# Designing a minibinder against antibiotic biosynthesis monooxygenase from Roseobacteraceae

Target sequence: MYTKIYQIKLTSITEGKIAASYVAEELGGSIAKHNMTGLNIFLCKEGSLYVTINFDDISEMKAFEAGQEEMFNELKQSFTCRAVDYAAVPVFRYEREATNAALSALG

Starting binder: MKKKKLKKAKELVELLKKNRALGLKPSGIYRIAAIIARQVLGNKAADLFSEEDLEVLISLLKRKRKKQEKKQ

Co-folded model of the target and the binder:
């Protein structure tokens, strides 16, 4: 399991909101295409956007990376922003599964 | 919905209509702007965008539109 991490620094929370919506639309629409096993997008009060994307293997992560130039070009054209990326291996993951009676009732 | 936020959402819609009238394809920021405008005008309960957010978005679209007009 491998994690791609992007840190995208915007100049304001307002620009951060718009950028986060754009990134969520682009990446959320490609979850199945890239076989993502997890996708998280965090917006901090100072306007930094953190994106974490999980993959089963490194080849999927590398293929994903190669396809993101257009998204980052759009960000640079629309905002004053700086982006850095990291490749990581998750050492611990926990998420409480949302309990949903409607979901559990039917499957 | 506040009167000022509704005015900004309608202004956003008018900018998107002008973009279509110039033959510009929905892409990137234009597509997300349309989604935001629908949420605000549809009075959705989880409207996350303030008047100030819409004002920034309108400014971004105006800048992109000017660049596209100069390339024609």
């Amino acid at each position: 399991m491998y994690t791609k991490i992007y840190q995208i620094k915007l100049t304001s929370i307002t620009e951060g909101k718009i950028a986060a919506s754009y990134v969520a639309e682009e990446l959320g629409g490609s979850i199945a295409k890239h076989n993502m096993t997890g996708l998280n997008i965090f917006l901090c009060k100072e306007g930094s956007l953190y994106v974490t994307i999980n993959f089963d293997d490194i080849s999927e992560m590398k293929a994903f990376e190669a396809g993101q130039e257009e998204m980052f070009n759009e960000l640079k054209q629309s905002f004053t922003c700086r982006a850095v990326d990291y490749a990581a291996v998750p050492v611990f993951r926990y998420e409480r599964e949302a309990t949903n009676a409607a979901l559990s009732a039917l499957g | 919905m506040k009167k000022k936020k509704l005015k900004k959402a309608k202004e956003l819609v008018e900018l998107l209509k002008k973009n279509r009238a110039l033959g510009l394809k929905p892409s990137g920021i234009y597509r997300i702007a349309a989604i935001i405008a629908r949420q605000v005008l549809g009075n959705k309960a989880a409207d996350l965008f303030s008047e100030e957010d819409l004002e920034v978005l309108i400014s971004l679209l105006k800048r992109k539109r000017k660049k596209q007009e100069k390339k024609q």

All structures and binding effects described here are computed rather than measured.

## Variant 1

Problem: Binder Ile29, in helix 2, makes a backbone hydrogen bond to target Glu74. What does I29H do?

Solution: It ranks lower than the starting design, which remains the reference. No reliable binding arrangement emerges, perhaps because the polar ring fits this site poorly.

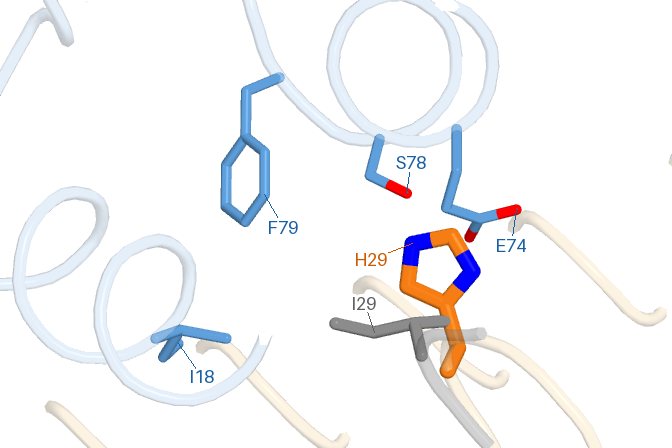
I29H overlaid on the reference pose near target Glu74, Ser78 and Phe79, with the old side chain gray, the new one orange and target residues blue. Here and below, any dashes link polar atoms that lie close in one sampled model; the discussion ignores those that don't recur across predictions.

## Variant 2

Problem: Binder Phe49, in a loop, lies against target Lys17 and Ile18. How does F49V fare?

Solution: The modelled interface improves, making this the reference. Valine only grazes target Lys17 and Ser21, but the binder shifts. Its Gly28 forms backbone hydrogen bonds to target Glu74 and Ser78, and its Ile29 switches from Glu74 to Ser78. Removing the bulky ring probably allows this reseating.

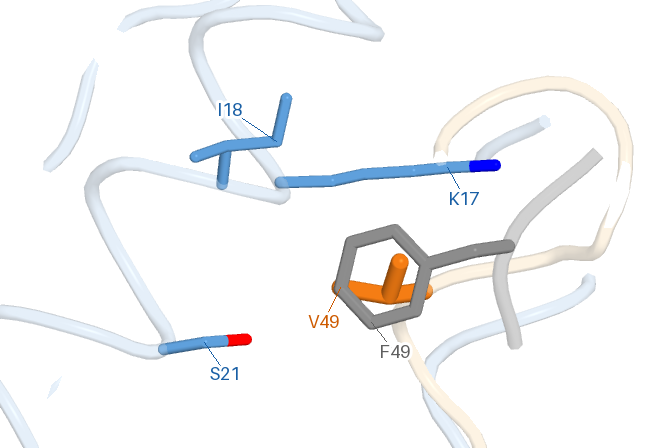
F49V beside target Lys17, Ile18 and Ser21.

## Variant 3

Problem: Binder Ile35 (helix 2) contacts target Tyr22 and Glu25, while Val56 and Leu57 (helix 3) touch target Thr14 and Ile18, respectively. What follows from I35L+V56A+L57Y?

Solution: Computed binding goes down sharply, so the reference stays. The binder cannot be placed confidently, and no single change can be blamed.

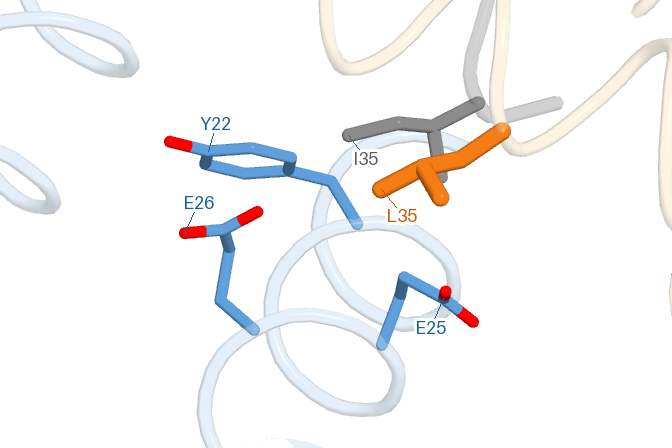
I35L overlaid on the reference pose near target Tyr22, Glu25 and Glu26.

## Variant 4

Problem: Binder loop residue Gly28 hydrogen-bonds through its backbone to target Glu74 and Ser78. What is the effect of G28A?

Solution: It is predicted to be tolerated, without displacing the reference. Alanine rests against target Glu74 and Gln77, and binder Arg31 gains a salt bridge to Glu74, possibly offsetting the lost hydrogen bonds.

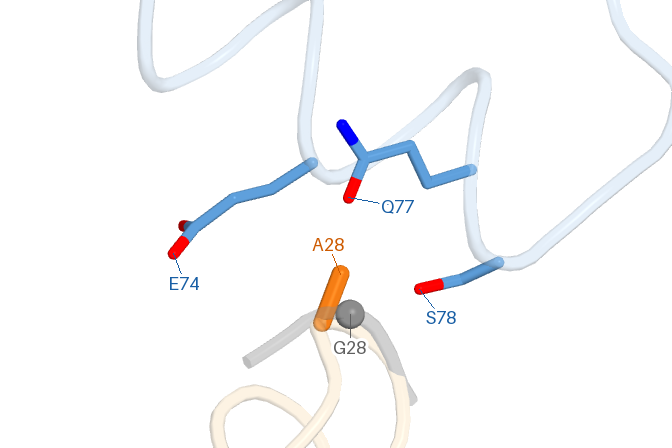
G28A with target Glu74, Gln77 and Ser78.

## Variant 5

Problem: Binder Ile35 touches target Tyr22 and Glu25; Leu60, in helix 3, now has no lasting target contact. How does I35V+L60R compare?

Solution: It ranks higher and becomes the reference. Valine keeps the same partners. Arginine forms a salt bridge with target Glu15, hydrogen-bonds to the Ser78 backbone and leans on Phe79. Its reach and charge plausibly explain the gain, though neither change is tested alone.

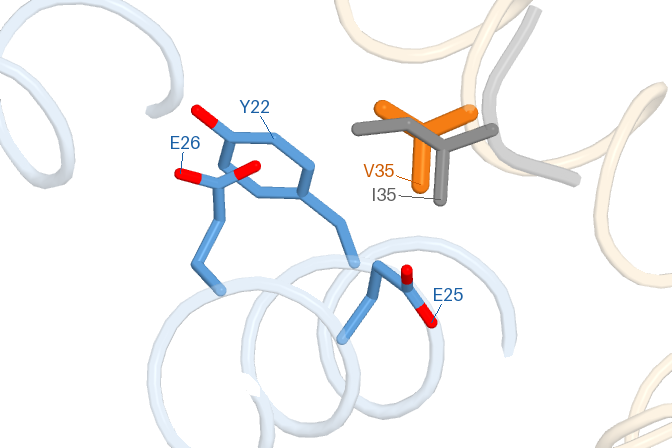
I35V beside target Tyr22, Glu25 and Glu26.

## Variant 6

Problem: Binder Ile32, in helix 2, nestles against target Tyr22 and Leu75. What happens with I32V?

Solution: The modelled interface deteriorates, and the reference stands. Valine keeps Tyr22 but trades Leu75 for target Phe79, while binder Gln39 meets target Glu25. The shorter side chain probably underfills this hydrophobic patch.

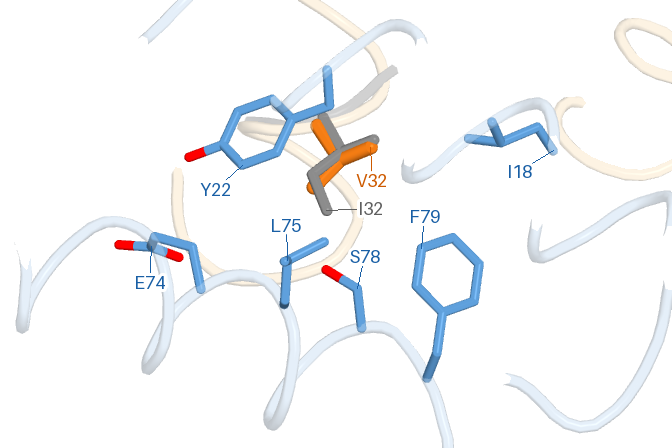
I32V among target Tyr22, Leu75 and Phe79.

## Variant 7

Problem: Binder Ile29 contacts target Ser78 and Phe79, with a backbone hydrogen bond to Ser78; Ile32 meets Tyr22 and Leu75. What does I29T+I32R do?

Solution: The pair is predicted to be severely damaging and is dropped. No dependable pose is found. Putting a hydroxyl and a charge against a largely nonpolar surface is a likely cause.

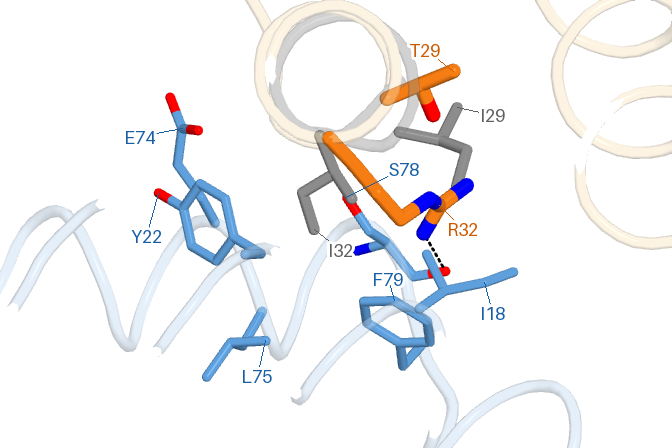
I29T+I32R near target Tyr22, Leu75, Ser78 and Phe79.

## Variant 8

Problem: In the binder's loops, Met1 has no stable target contact and Lys44 forms a salt bridge with target Glu25. Ile29 sits against target Ser78 and Phe79. How does M1S+I29L+K44P fare?

Solution: Computed binding goes up, giving a new reference. Leucine preserves isoleucine's contacts, serine and proline make no lasting ones, and binder Arg31 gains a salt bridge to target Glu74. The Lys44 bridge appears dispensable, but the source of the gain is unresolved.

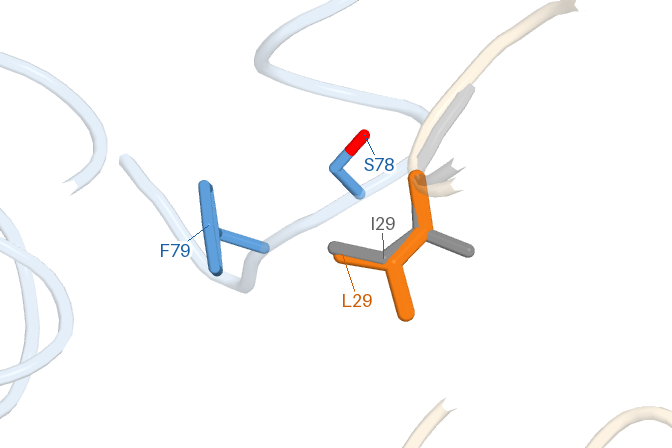
I29L against target Ser78 and Phe79.

## Variant 9

Problem: Binder Leu29 covers target Ser78 and Phe79, and Ile32 touches Tyr22 and Leu75. What comes of L29Y+I32V?

Solution: It ranks far lower, leaving the reference unchanged. Tyrosine keeps Ser78 but loses Phe79, valine again loses Leu75, and binder Gly28 loses its hydrogen bond to target Glu74. New packing elsewhere does not compensate. Since I32V alone costs less in variant 6, the large ring probably adds to the harm.

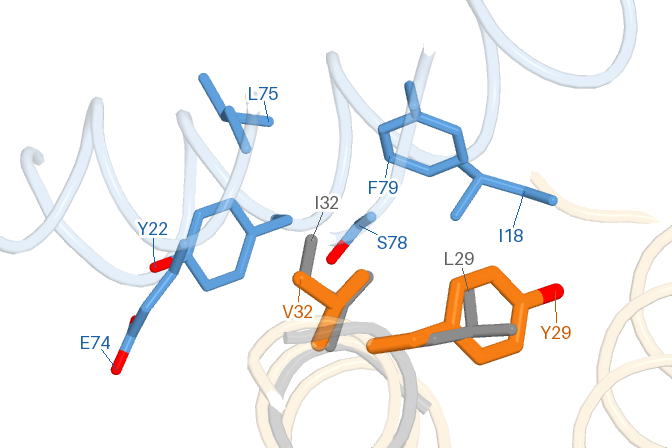
L29Y+I32V near target Tyr22, Leu75, Ser78 and Phe79.

## Variant 10

Problem: Binder Arg31, in helix 2, forms salt bridges with target Glu26, Glu70 and Glu74. Arg65, in helix 3, has no persistent target contact. What is the effect of R31K+R65L?

Solution: The combination is predicted to be advantageous and becomes the reference. Lysine retains the Glu70 and Glu74 bridges, while leucine makes no lasting contact. A positive charge still matches this acidic patch, but the contacts do not explain the gain.

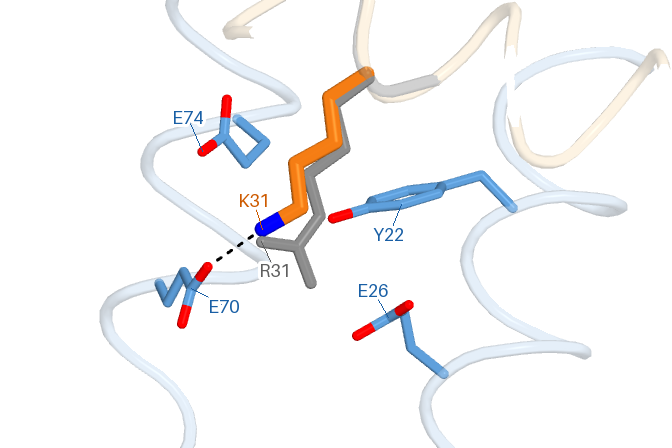
R31K with target Glu26, Glu70 and Glu74.

## Variant 11

Problem: Binder Asp53, in helix 3, touches and hydrogen-bonds to target Thr14 and forms a salt bridge with Lys17. What does D53A do?

Solution: Computed binding goes down steeply, and aspartate stays. Alanine merely touches target Ile18. Binder Glu52 takes up a hydrogen bond to Thr14, but the salt bridge and some packing elsewhere vanish, suggesting that the carboxylate anchors this helix.

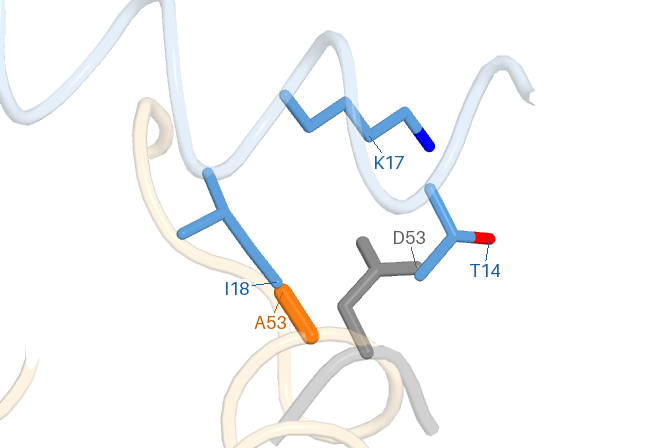
D53A near target Thr14, Lys17 and Ile18.

## Variant 12

Problem: Binder loop residue Leu48 contacts target Lys17, Leu57 brushes target Ile18, and Arg60 pairs with target Glu15. How does L48F+L57G+R60M compare?

Solution: These changes are expected to hurt badly and are discarded. The binder's placement becomes uncertain. Added bulk, a helix-weakening glycine and the removed charge could each contribute.

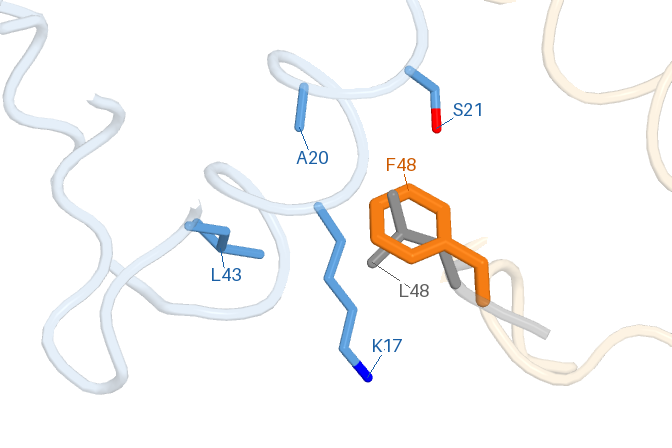
L48F near target Lys17, Ala20 and Ser21.

## Variant 13

Problem: Binder Asp53 engages target Thr14 and Lys17. What happens with D53S?

Solution: The modelled interface deteriorates greatly, so the reference holds. Like alanine, serine touches only target Ile18. A small hydroxyl apparently cannot replace aspartate's reach and negative charge.

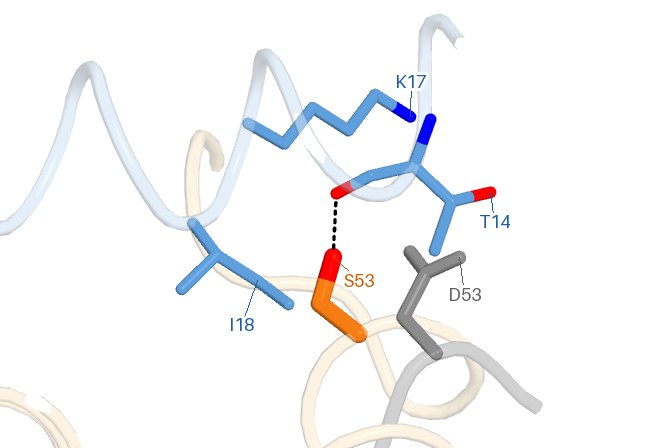
D53S near target Thr14, Lys17 and Ile18.

## Variant 14

Problem: Binder Asp47, in a loop, has no consistent target contact. What follows from D47S?

Solution: This change is expected to help and joins the reference. Serine makes no steady contact either. Binder Val49 gains packing with target Ile18, and binder Gln39 hydrogen-bonds to target Glu25 as binder Arg38 loses its bridge there. The effect seems indirect, perhaps through loop shape.

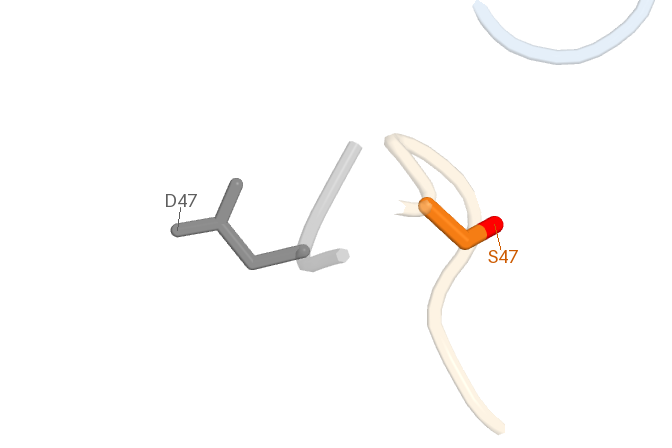
D47S with the earlier binder overlaid on the new pose and no target residue close enough to draw.

## Variant 15

Problem: Binder Leu48 now lightly touches target Lys17, Ala20 and Ser21, while Lys70, in helix 3, has no regular target partner. How does L48I+K70A fare?

Solution: It ranks much lower and is set aside. Neither new residue holds a target contact. Binder Val49 loses target Lys17 and Ile18, and binder Leu29 loses target Phe79, suggesting a wider disturbance.

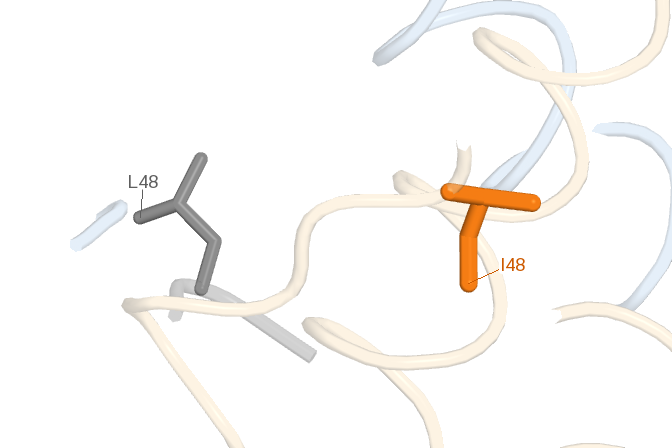
L48I with the earlier binder overlaid on the new pose and no target residue close enough to draw.

## Variant 16

Problem: Binder Leu48 skims target Lys17, Ala20 and Ser21. What does L48I do alone?

Solution: It is predicted to be highly damaging, and leucine stays. No convincing pose remains, so this change could account for variant 15 by itself. Isoleucine branches next to the backbone, which may distort the loop.

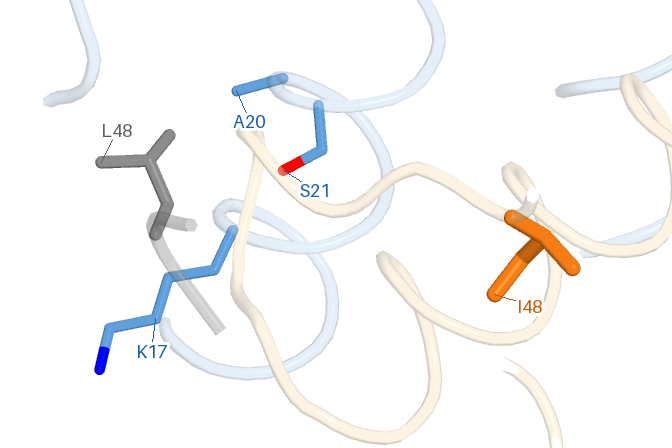
L48I overlaid on the reference pose near target Lys17, Ala20 and Ser21.

## Variant 17

Problem: Binder Lys31 forms salt bridges with target Glu70 and Glu74, and Leu48 grazes Lys17, Ala20 and Ser21. What comes of K31V+L48V?

Solution: Computed binding goes down, and the reference is kept. Val31 touches Glu74 without any salt bridge, and Val48 rests on Lys17. Lost charge pairing or branching near the loop backbone could be responsible.

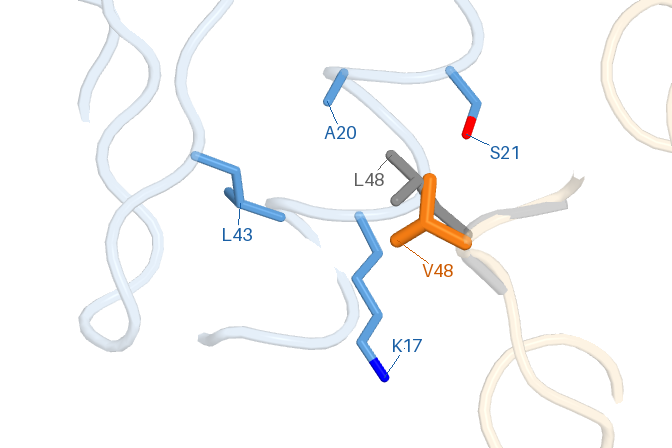
L48V near target Lys17, Ala20 and Ser21.

## What this target wants from a binder

The best design is variant 14, which ranks far higher than the start and has a confidently predicted interface. It carries M1S+I29L+R31K+I35V+K44P+D47S+F49V+L60R+R65L.

Final binder: SKKKKLKKAKELVELLKKNRALGLKPSGLYKIAAVIARQVLGNPAASLVSEEDLEVLISRLKRKLKKQEKKQ

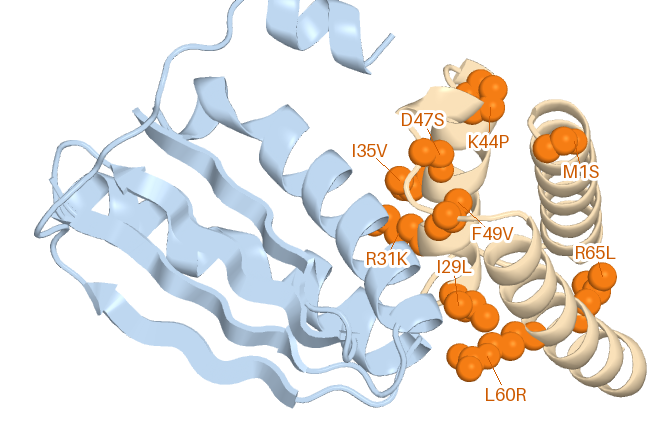
The final complex, with the target pale blue, the binder pale orange and side chains that differ from the start as orange spheres.

The predictions favor an aliphatic face on binder helix 2: Leu29 against target Ser78 and Phe79, Ile32 against Tyr22 and Leu75, Val35 against Tyr22 and Glu25, and Ile36 against Ile18 and Ser21. The backbone at binder positions 28 and 29 supplies hydrogen bonds, although alanine is tolerated at 28.

Around this core, they favor complementary charges: binder Asp53 for target Thr14 and Lys17, Lys31 for Glu70 and Glu74, and Arg60 for Glu15. Binder Gln39 adds hydrogen bonds to target Ser21 and Glu25. In the binder's loop, the preferred residues are serine at 47, leucine at 48 and a compact valine at 49.

The predictions argue most clearly against replacing binder Asp53 with a small neutral residue, putting isoleucine at 48, shortening Ile32 or placing histidine at 29. Other polar or aromatic replacements at 29 and 32 also look unfavorable, though they are tested only in combination.